# Fitting a nanobody to the face of an Ig-like domain

How does a binder grip a surface made mostly of small side chains? This site, on an Ig-like domain-containing protein from Escherichia coli, consists of strands and loops rich in serine, threonine and alanine. Such a surface offers little hydrophobic bulk to bury, and its polar groups need new partners when they lose contact with water.

Target sequence: VRTAQIADLVVIKDGSEADGSTANTLRVRVTDAFGNTLAGQTVSVLADNGATVAPTVITEPDGTVEISVTSQTAGVSAVTASINNSSLSQSVTFVADVRTAQIADLVVIKDGSEADGATANTH

Starting nanobody: QLQLVESGGGLVQAGGSLRLSCTASGSFSTAGWFRQGPGKEREFVASISRSGGNIYYVDSVKGRFTISRDNAKNTLYLQMNSLKSEDTAVYYCAALYRYNGIPTFHWGKGTRVTVSS

Co-folded model of the target and the binder:
């Protein structure tokens, strides 16, 4: 429908782990210009900050559809839905996955040169 | 406001190739190509992340189309090989752009691709 628009975009579940499989979810609602809900409408979806979404979703008989978002990048990802020239954006947050925690770096600190001011390292 | 301008469309014989370009007026994050065939709704073709590390294609174009980007030129590309008549469509560039920290969804005006038998 050429008059279809994104009437609402709501976060349903947030704060999922950045494990690539546990989803945050949003719900999009599509109406015509007069606010009547529209089933069967194809909505285009893009996300930033490395998050993965289905790039198209189709509204159910009540004019809504869920968008599932996953990521392996902790932090905030914006999810933007579009139909025709209408769009709305919402942000979801992914948290670091404590179950897969790894030591990412091990840095050698030179002996006796730490700047704590109390060391006996003199020169 | 981000402006997106597609180019590279045209008439090509089945089995042929075209390369589409989309030049943006500024930098953008996630971007992609969508297409609308005669009498059809707009459908997703391909997307690519800002870094180029996340690339997705609709099944019907896998192995034939390649999306890429050149961030230094603010340009998105679609290399289309082994074209089929069902690839006939207006191809639209789409991109996410942050203005004052707020992401917005932007569309180009489209470039027409016609694949003849």
């Amino acid at each position: 429908v050429r008059t279809a628009q994104i009437a609402d975009l709501v976060v349903i579940k947030d704060g999922s782990e950045a494990d690539g499989s546990t989803a945050n979810t949003l719900r999009v609602r599509v109406t015509d210009a007069f606010g009547n809900t529209l089933a069967g409408q194809t909505v285009s979806v893009l996300a930033d900050n490395g998050a993965t979404v289905a790039p198209t979703v189709i509204t159910e008989p009540d004019g809504t559809v869920e968008i599932s978002v996953t990521s392996q990048t902790a932090g905030v990802s914006a999810v933007t839905a579009s139909i025709n020239n209408s769009s709305l954006s919402q942000s979801v947050t992914f948290v670091a996955d404590v179950r897969t925690a790894q030591i990412a770096d091990l840095v050698v600190i030179k002996d006796g040169s730490e700047a704590d001011g109390a060391t006996a390292n003199t020169h | 406001q981000l402006q997106l301008v597609e180019s590279g469309g045209g008439l090509v014989q089945a089995g042929g190739s075209l390369r589409l370009s989309c030049t943006a007026s500024g930098s953008f994050s996630t971007a992609g190509w969508f297409r609308q065939g005669p009498g059809k709704e707009r459908e997703f073709v391909a997307s690519i992340s800002r870094s180029g590390g996340n690339i997705y294609y609709v099944d019907s174009v896998k192995g034939r189309f390649t999306i890429s980007r050149d961030n230094a030129k603010n340009t998105l590309y679609l290399q289309m090989n082994s074209l089929k008549s069902e690839d006939t469509a207006v191809y639209y560039c789409a991109a996410l752009y942050r203005y004052n920290g707020i992401p917005t969804f932007h569309w180009g005006k489209g470039t027409r691709v016609t694949v003849s038998s």

Residues are numbered sequentially along each chain, without an antibody numbering scheme. Every structure and outcome here is computed rather than measured, with each effect drawn from a comparison of predicted interfaces. Each mutant is built on, and compared with, the working design, meaning the best nanobody so far.

## CDR1 and the target backbone

If T30I were made, would binding suffer? Prediction: yes, severely. Nanobody Thr30, in the first binding loop (CDR1), rests against target Leu46 and hydrogen-bonds to the backbone of target Ala47. Isoleucine keeps the branched shape but lacks the hydroxyl, and the mutant has no reliably predicted binding position. The missing hydrogen bond is one plausible cause.

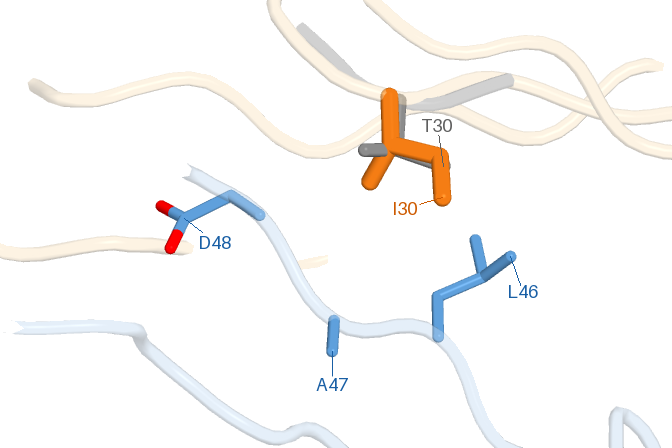
T30I beside target Leu46, Ala47 and Asp48, with the old side chain gray, the new one orange and target residues blue. These views use one predicted model apiece and draw its polar contacts as dashes; only those that persist from model to model count as bonds in the text.

On a budget that covers only improved binders, does T30D qualify? Prediction: it doesn't; binding falls sharply. Aspartate is small and polar, but it cannot normally donate a hydrogen bond as threonine does, and it would put negative charge near target Asp48. Either could matter, though the modelled complex is too uncertain to tell.

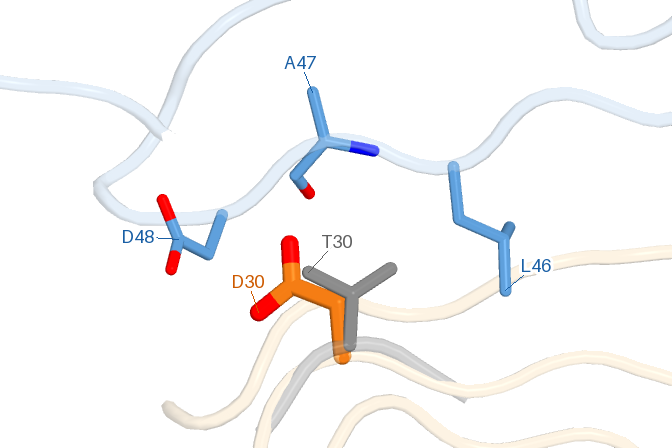
T30D laid onto the earlier design's pose, with target Leu46, Ala47 and Asp48.

## CDR3 across the strands

Does F105L improve the fit to the target? Prediction: yes, binding improves greatly. In the third binding loop (CDR3), Phe105 lies against target Ser44, Leu46, Thr80 and Ser82. The smaller leucine touches target Thr80 and Ser87, and the nanobody shifts its seat.

Nanobody Phe44 now reaches target Thr56, while nanobody Asn54 and Tyr56 hydrogen-bond to the target backbone at Ala51 and Val53, respectively. In exchange, Tyr56 lets go of target Thr52, and nanobody Trp107 leaves target Ser44. Removing the rigid ring may let the whole interface settle more comfortably. F105L joins the working design.

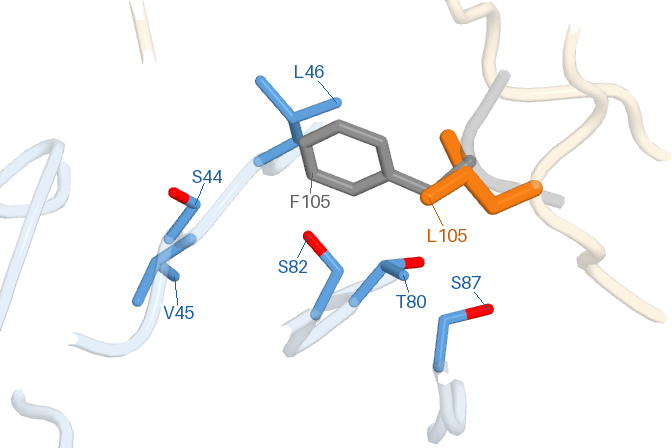
F105L among target Ser44, Val45, Leu46, Thr80, Ser82 and Ser87.

Does R98F damage binding? Prediction: it doesn't; binding is about the same. Arg98, in CDR3, forms a salt bridge with target Asp48, whereas phenylalanine leans against target Asp48 and Ala78. Nanobody Leu105 also gains contact with target Leu46, as nanobody Leu96 loses target Ala47. The new packing seems to offset the lost charge pair, and with no net gain Arg98 stays.

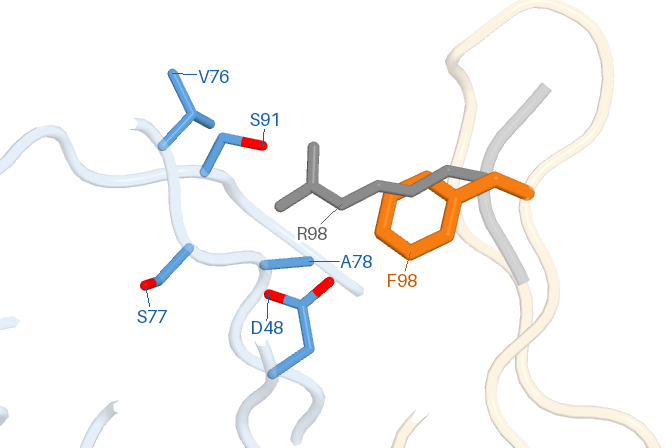
R98F with target Asp48, Val76, Ser77, Ala78 and Ser91.

## Around target Leu46

If we introduce T30K, should we expect a better binder? Prediction: no, expect a steep decline. In the working design, Thr30 fits against target Leu46 and Asp48 while keeping its bond to the Ala47 backbone. Lysine could in principle pair with Asp48, yet no dependable pose emerges. Its long chain is probably a poor substitute for a compact hydroxyl-bearing residue.

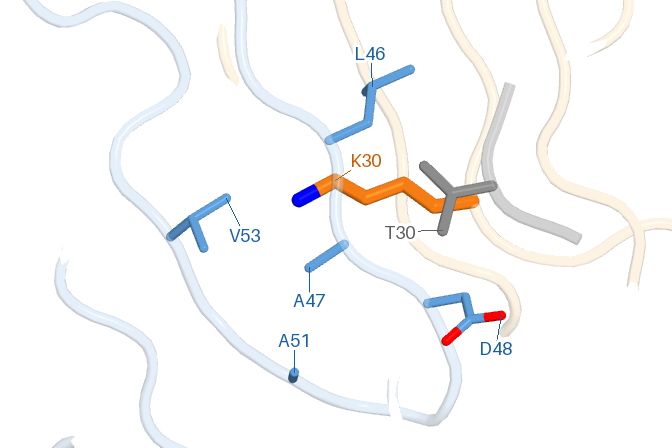
T30K near target Leu46, Ala47, Asp48, Ala51 and Val53.

Would binding suffer with S47M? Prediction: yes, badly. Nanobody Ser47, at the foot of the second binding loop (CDR2), only grazes target Leu46. Methionine presses against target Leu46 and Pro55, but nanobody Asn54 and Tyr56 lose their hydrogen bonds to the target backbone. The extra bulk may prop the surfaces apart, so that added packing in one place costs more in another.

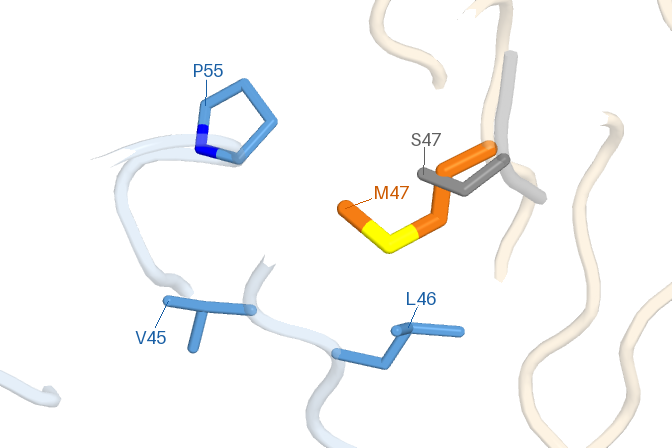
S47M next to target Val45, Leu46 and Pro55.

## Along CDR3

Does G101A earn a place on a shortlist of improved binders? Prediction: it doesn't; binding is flat. Neither glycine nor alanine makes lasting contact with the target from this CDR3 position. The loop appears to accept a methyl group without profiting from it, and Gly101 stays.

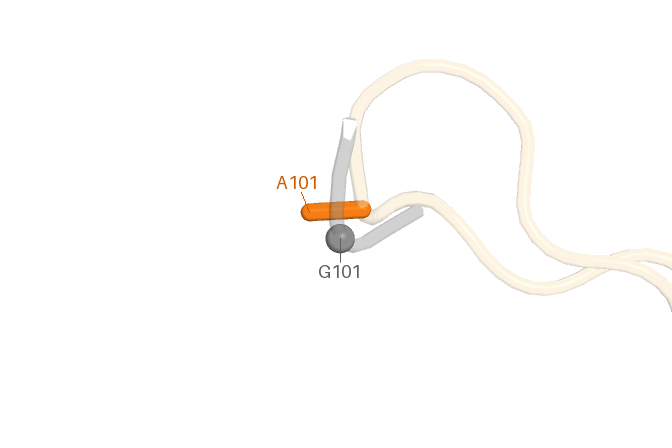
G101A, with no target residue close enough to be drawn.

Does L105S make the surfaces more complementary? Prediction: no, binding worsens. Nanobody Leu105 sits against target Thr80 and Ser87, while serine merely brushes these and Ser89. The shorter side chain probably leaves this patch poorly covered. New contacts from nanobody Thr30 to target Ala47, and from nanobody Trp107 to target Ser82, do not make up the difference.

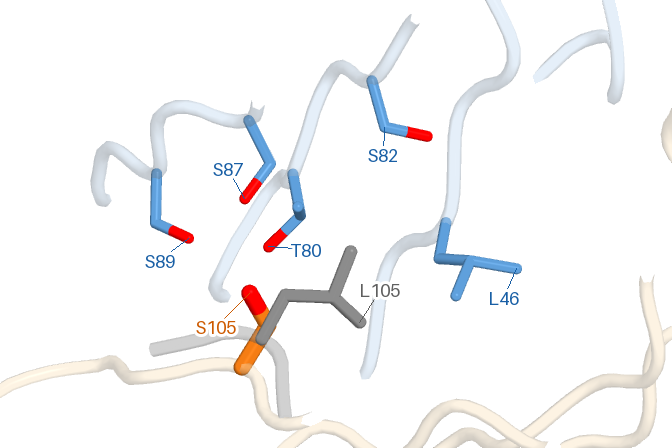
L105S with target Leu46, Thr80, Ser82, Ser87 and Ser89.

Is L105A harmful to binding? Prediction: it is, and the loss is large. Alanine keeps contact with target Thr80 but loses Ser87, and nanobody Tyr56 loses its bond to target Val53. Nanobody Thr30 and Arg98 pick up target Ala47 and Val76, respectively, without rescuing the mutant. Position 105 seems to favor an intermediate size, with phenylalanine too bulky and serine and alanine too short.

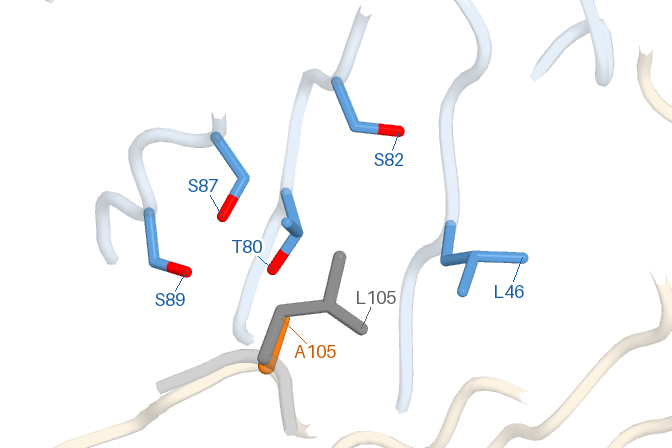
L105A facing target Leu46, Thr80, Ser82, Ser87 and Ser89.

## CDR2 and the neighboring target loop

Should we expect I55T to improve the binder? Prediction: no, expect a decline. Neither side chain holds a steady contact with the target. However, the flanking nanobody residues, Asn54 and Tyr56, lose their bonds to target Ala51 and Val53, even as nanobody Thr30 gains packing against target Ala47. Isoleucine may act indirectly, by holding its neighbors in position.

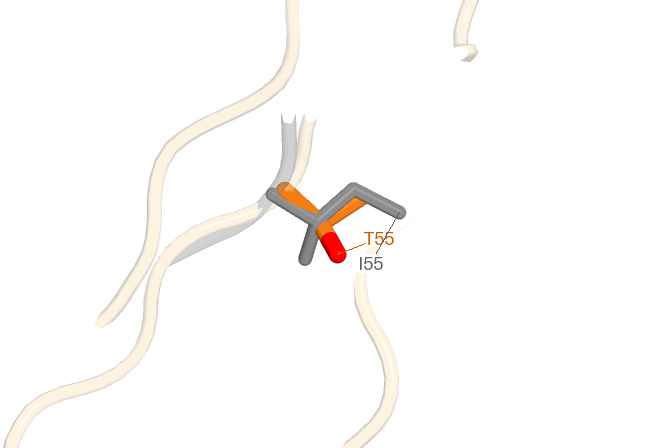
I55T, with no target residue near enough to appear.

If R50S were made, would binding weaken? Prediction: no, it would hold steady. Arg50 in CDR2 has no consistent partner on the target, and neither does serine. Nanobody Thr30 gains packing against target Ala47, with no evident benefit. The charge looks dispensable, but the working design keeps Arg50.

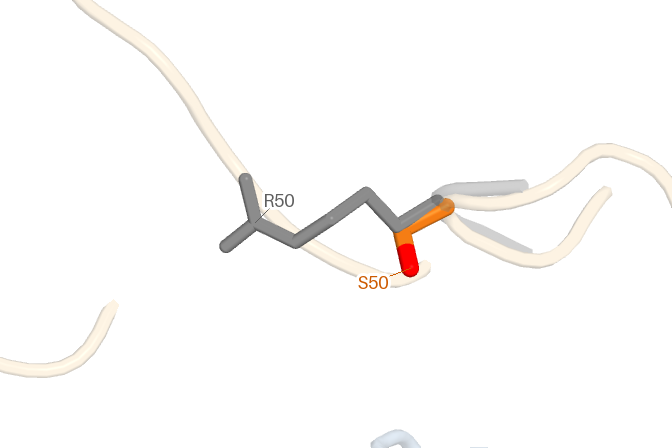
R50S, with no target residue within drawing range.

If only gains in binding are worth paying for, does N54R qualify? Prediction: it doesn't; binding is essentially level. Nanobody Asn54 hydrogen-bonds to the backbone of target Ala51. Arginine instead lies against target Gly50 and bonds to its backbone and to target Thr52. One polar attachment to this loop appears about as good as the other, so Asn54 remains.

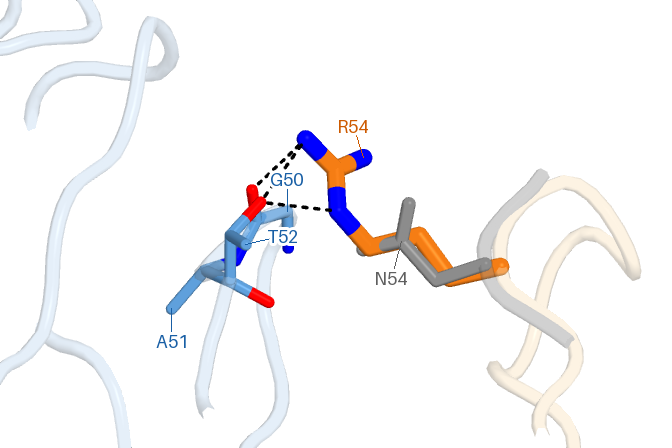
N54R alongside target Gly50, Ala51 and Thr52.

## The target stretch from Leu46 to Asp48

Does L96R improve complementarity at the interface? Prediction: no, binding becomes much worse. Leu96, in CDR3, nestles against target Leu46, Ala47 and Thr80, which together offer a largely nonpolar patch. With arginine, the nanobody cannot be placed with confidence. Burying a long, charged side chain on this patch is likely to be costly.

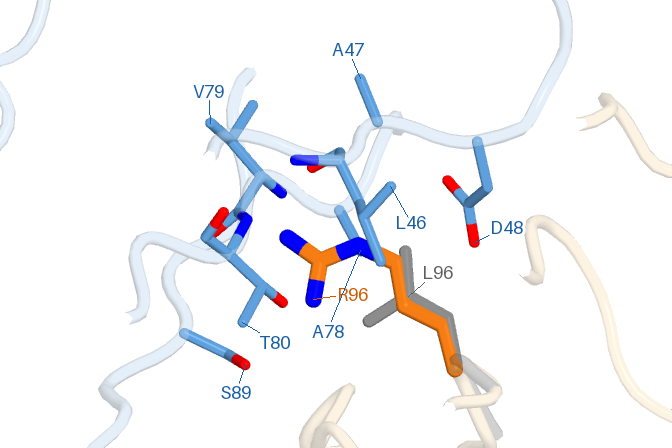
L96R laid onto the earlier design's pose, with target Leu46, Ala47, Asp48, Ala78, Val79, Thr80 and Ser89.

Does T30D damage binding now that the working design carries F105L? Prediction: it does, heavily. Threonine's packing against target Leu46 and Asp48, and its bond to target Ala47, give way to an unreliable pose. Aspartate fares poorly in both backgrounds, which suggests a local mismatch that the shifted seat does not relieve.

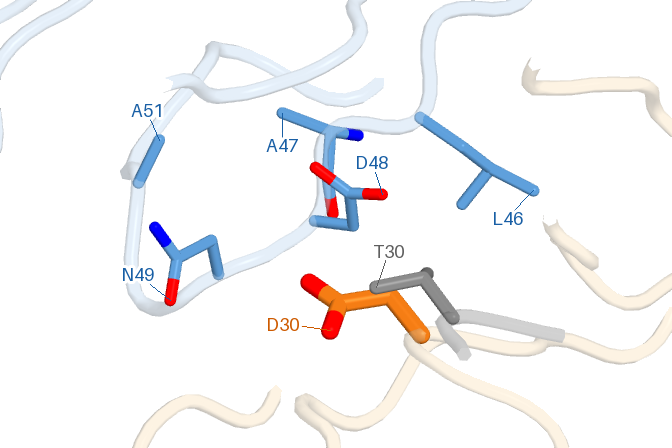
T30D near target Leu46, Ala47, Asp48, Asn49 and Ala51.

If we introduce R98Y, should the binder improve? Prediction: no, expect no meaningful change. Tyrosine replaces the salt bridge to target Asp48 with a hydrogen bond and packing against the same residue. As with phenylalanine, nanobody Leu105 gains target Leu46 while nanobody Leu96 loses target Ala47. The trade looks even, and the mutation is not kept.

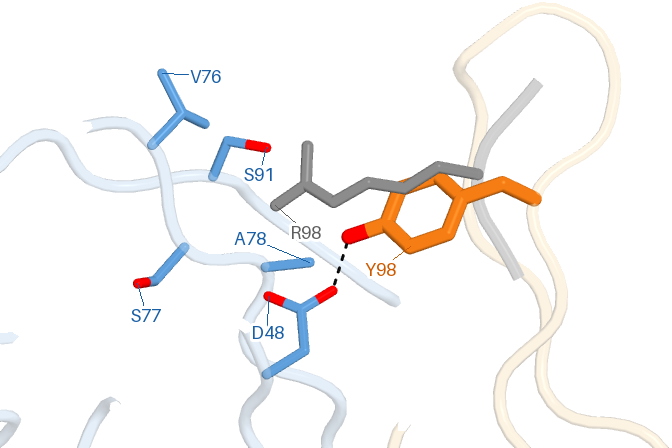
R98Y beside target Asp48, Val76, Ser77, Ala78 and Ser91.

Would binding suffer if R98W were made? Prediction: no, it would actually improve. Tryptophan gives up the salt bridge but hydrogen-bonds to target Asp48 and lies against target Ala78. Nanobody Leu96 also reaches Ala78 without losing target Ala47. Indole offers both an NH donor and a broad ring, which may explain its advantage: phenylalanine lacks the hydrogen bond, while tyrosine lacks the Ala78 contact. R98W joins the working design.

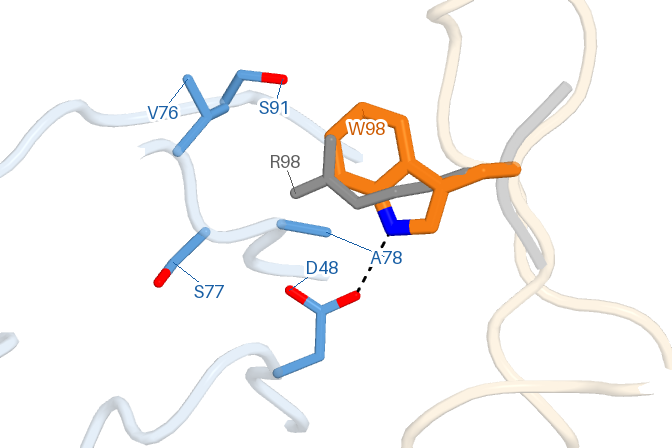
R98W with target Asp48, Val76, Ser77, Ala78 and Ser91.

## The whole interface

The best design in the series is F105L+R98W, predicted to bind far better than the starting nanobody, with a confidently modelled interface.

Final sequence: QLQLVESGGGLVQAGGSLRLSCTASGSFSTAGWFRQGPGKEREFVASISRSGGNIYYVDSVKGRFTISRDNAKNTLYLQMNSLKSEDTAVYYCAALYWYNGIPTLHWGKGTRVTVSS

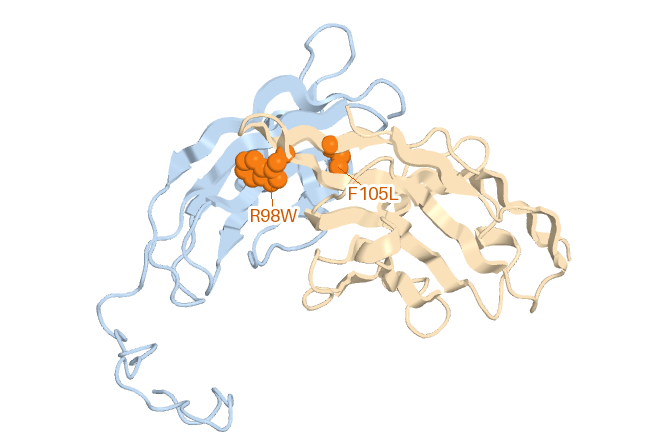
The final complex, with the target pale blue, the nanobody pale orange and the side chains changed by F105L+R98W as orange spheres.

The predictions favor a binder that covers the target's modest nonpolar patches while supplying hydrogen bonds around them. At nanobody position 30, that means a compact threonine bonded to the target's Ala47 backbone. Position 96 suits a hydrophobic leucine over target Leu46, Ala47 and Ala78. Position 98 does best with tryptophan, which bonds to target Asp48 while covering Ala78, and position 105 with a medium-sized leucine against target Thr80 and Ser87.

Around this center, nanobody Phe34 meets target Ser44, and nanobody Phe44 covers target Pro55 and Thr56, though neither is varied here. Nanobody Asn54 and Tyr56 hold the backbone of the adjoining target loop, with arginine a comparable option at 54.

The predictions argue against charged or purely hydrophobic replacements for nanobody Thr30, arginine at 96, methionine's bulk at 47, and either phenylalanine or a very short side chain at 105. Positions without steady target contacts also deserve care: the mutations at 50 and 101 make little difference, but I55T weakens predicted binding without directly engaging the target.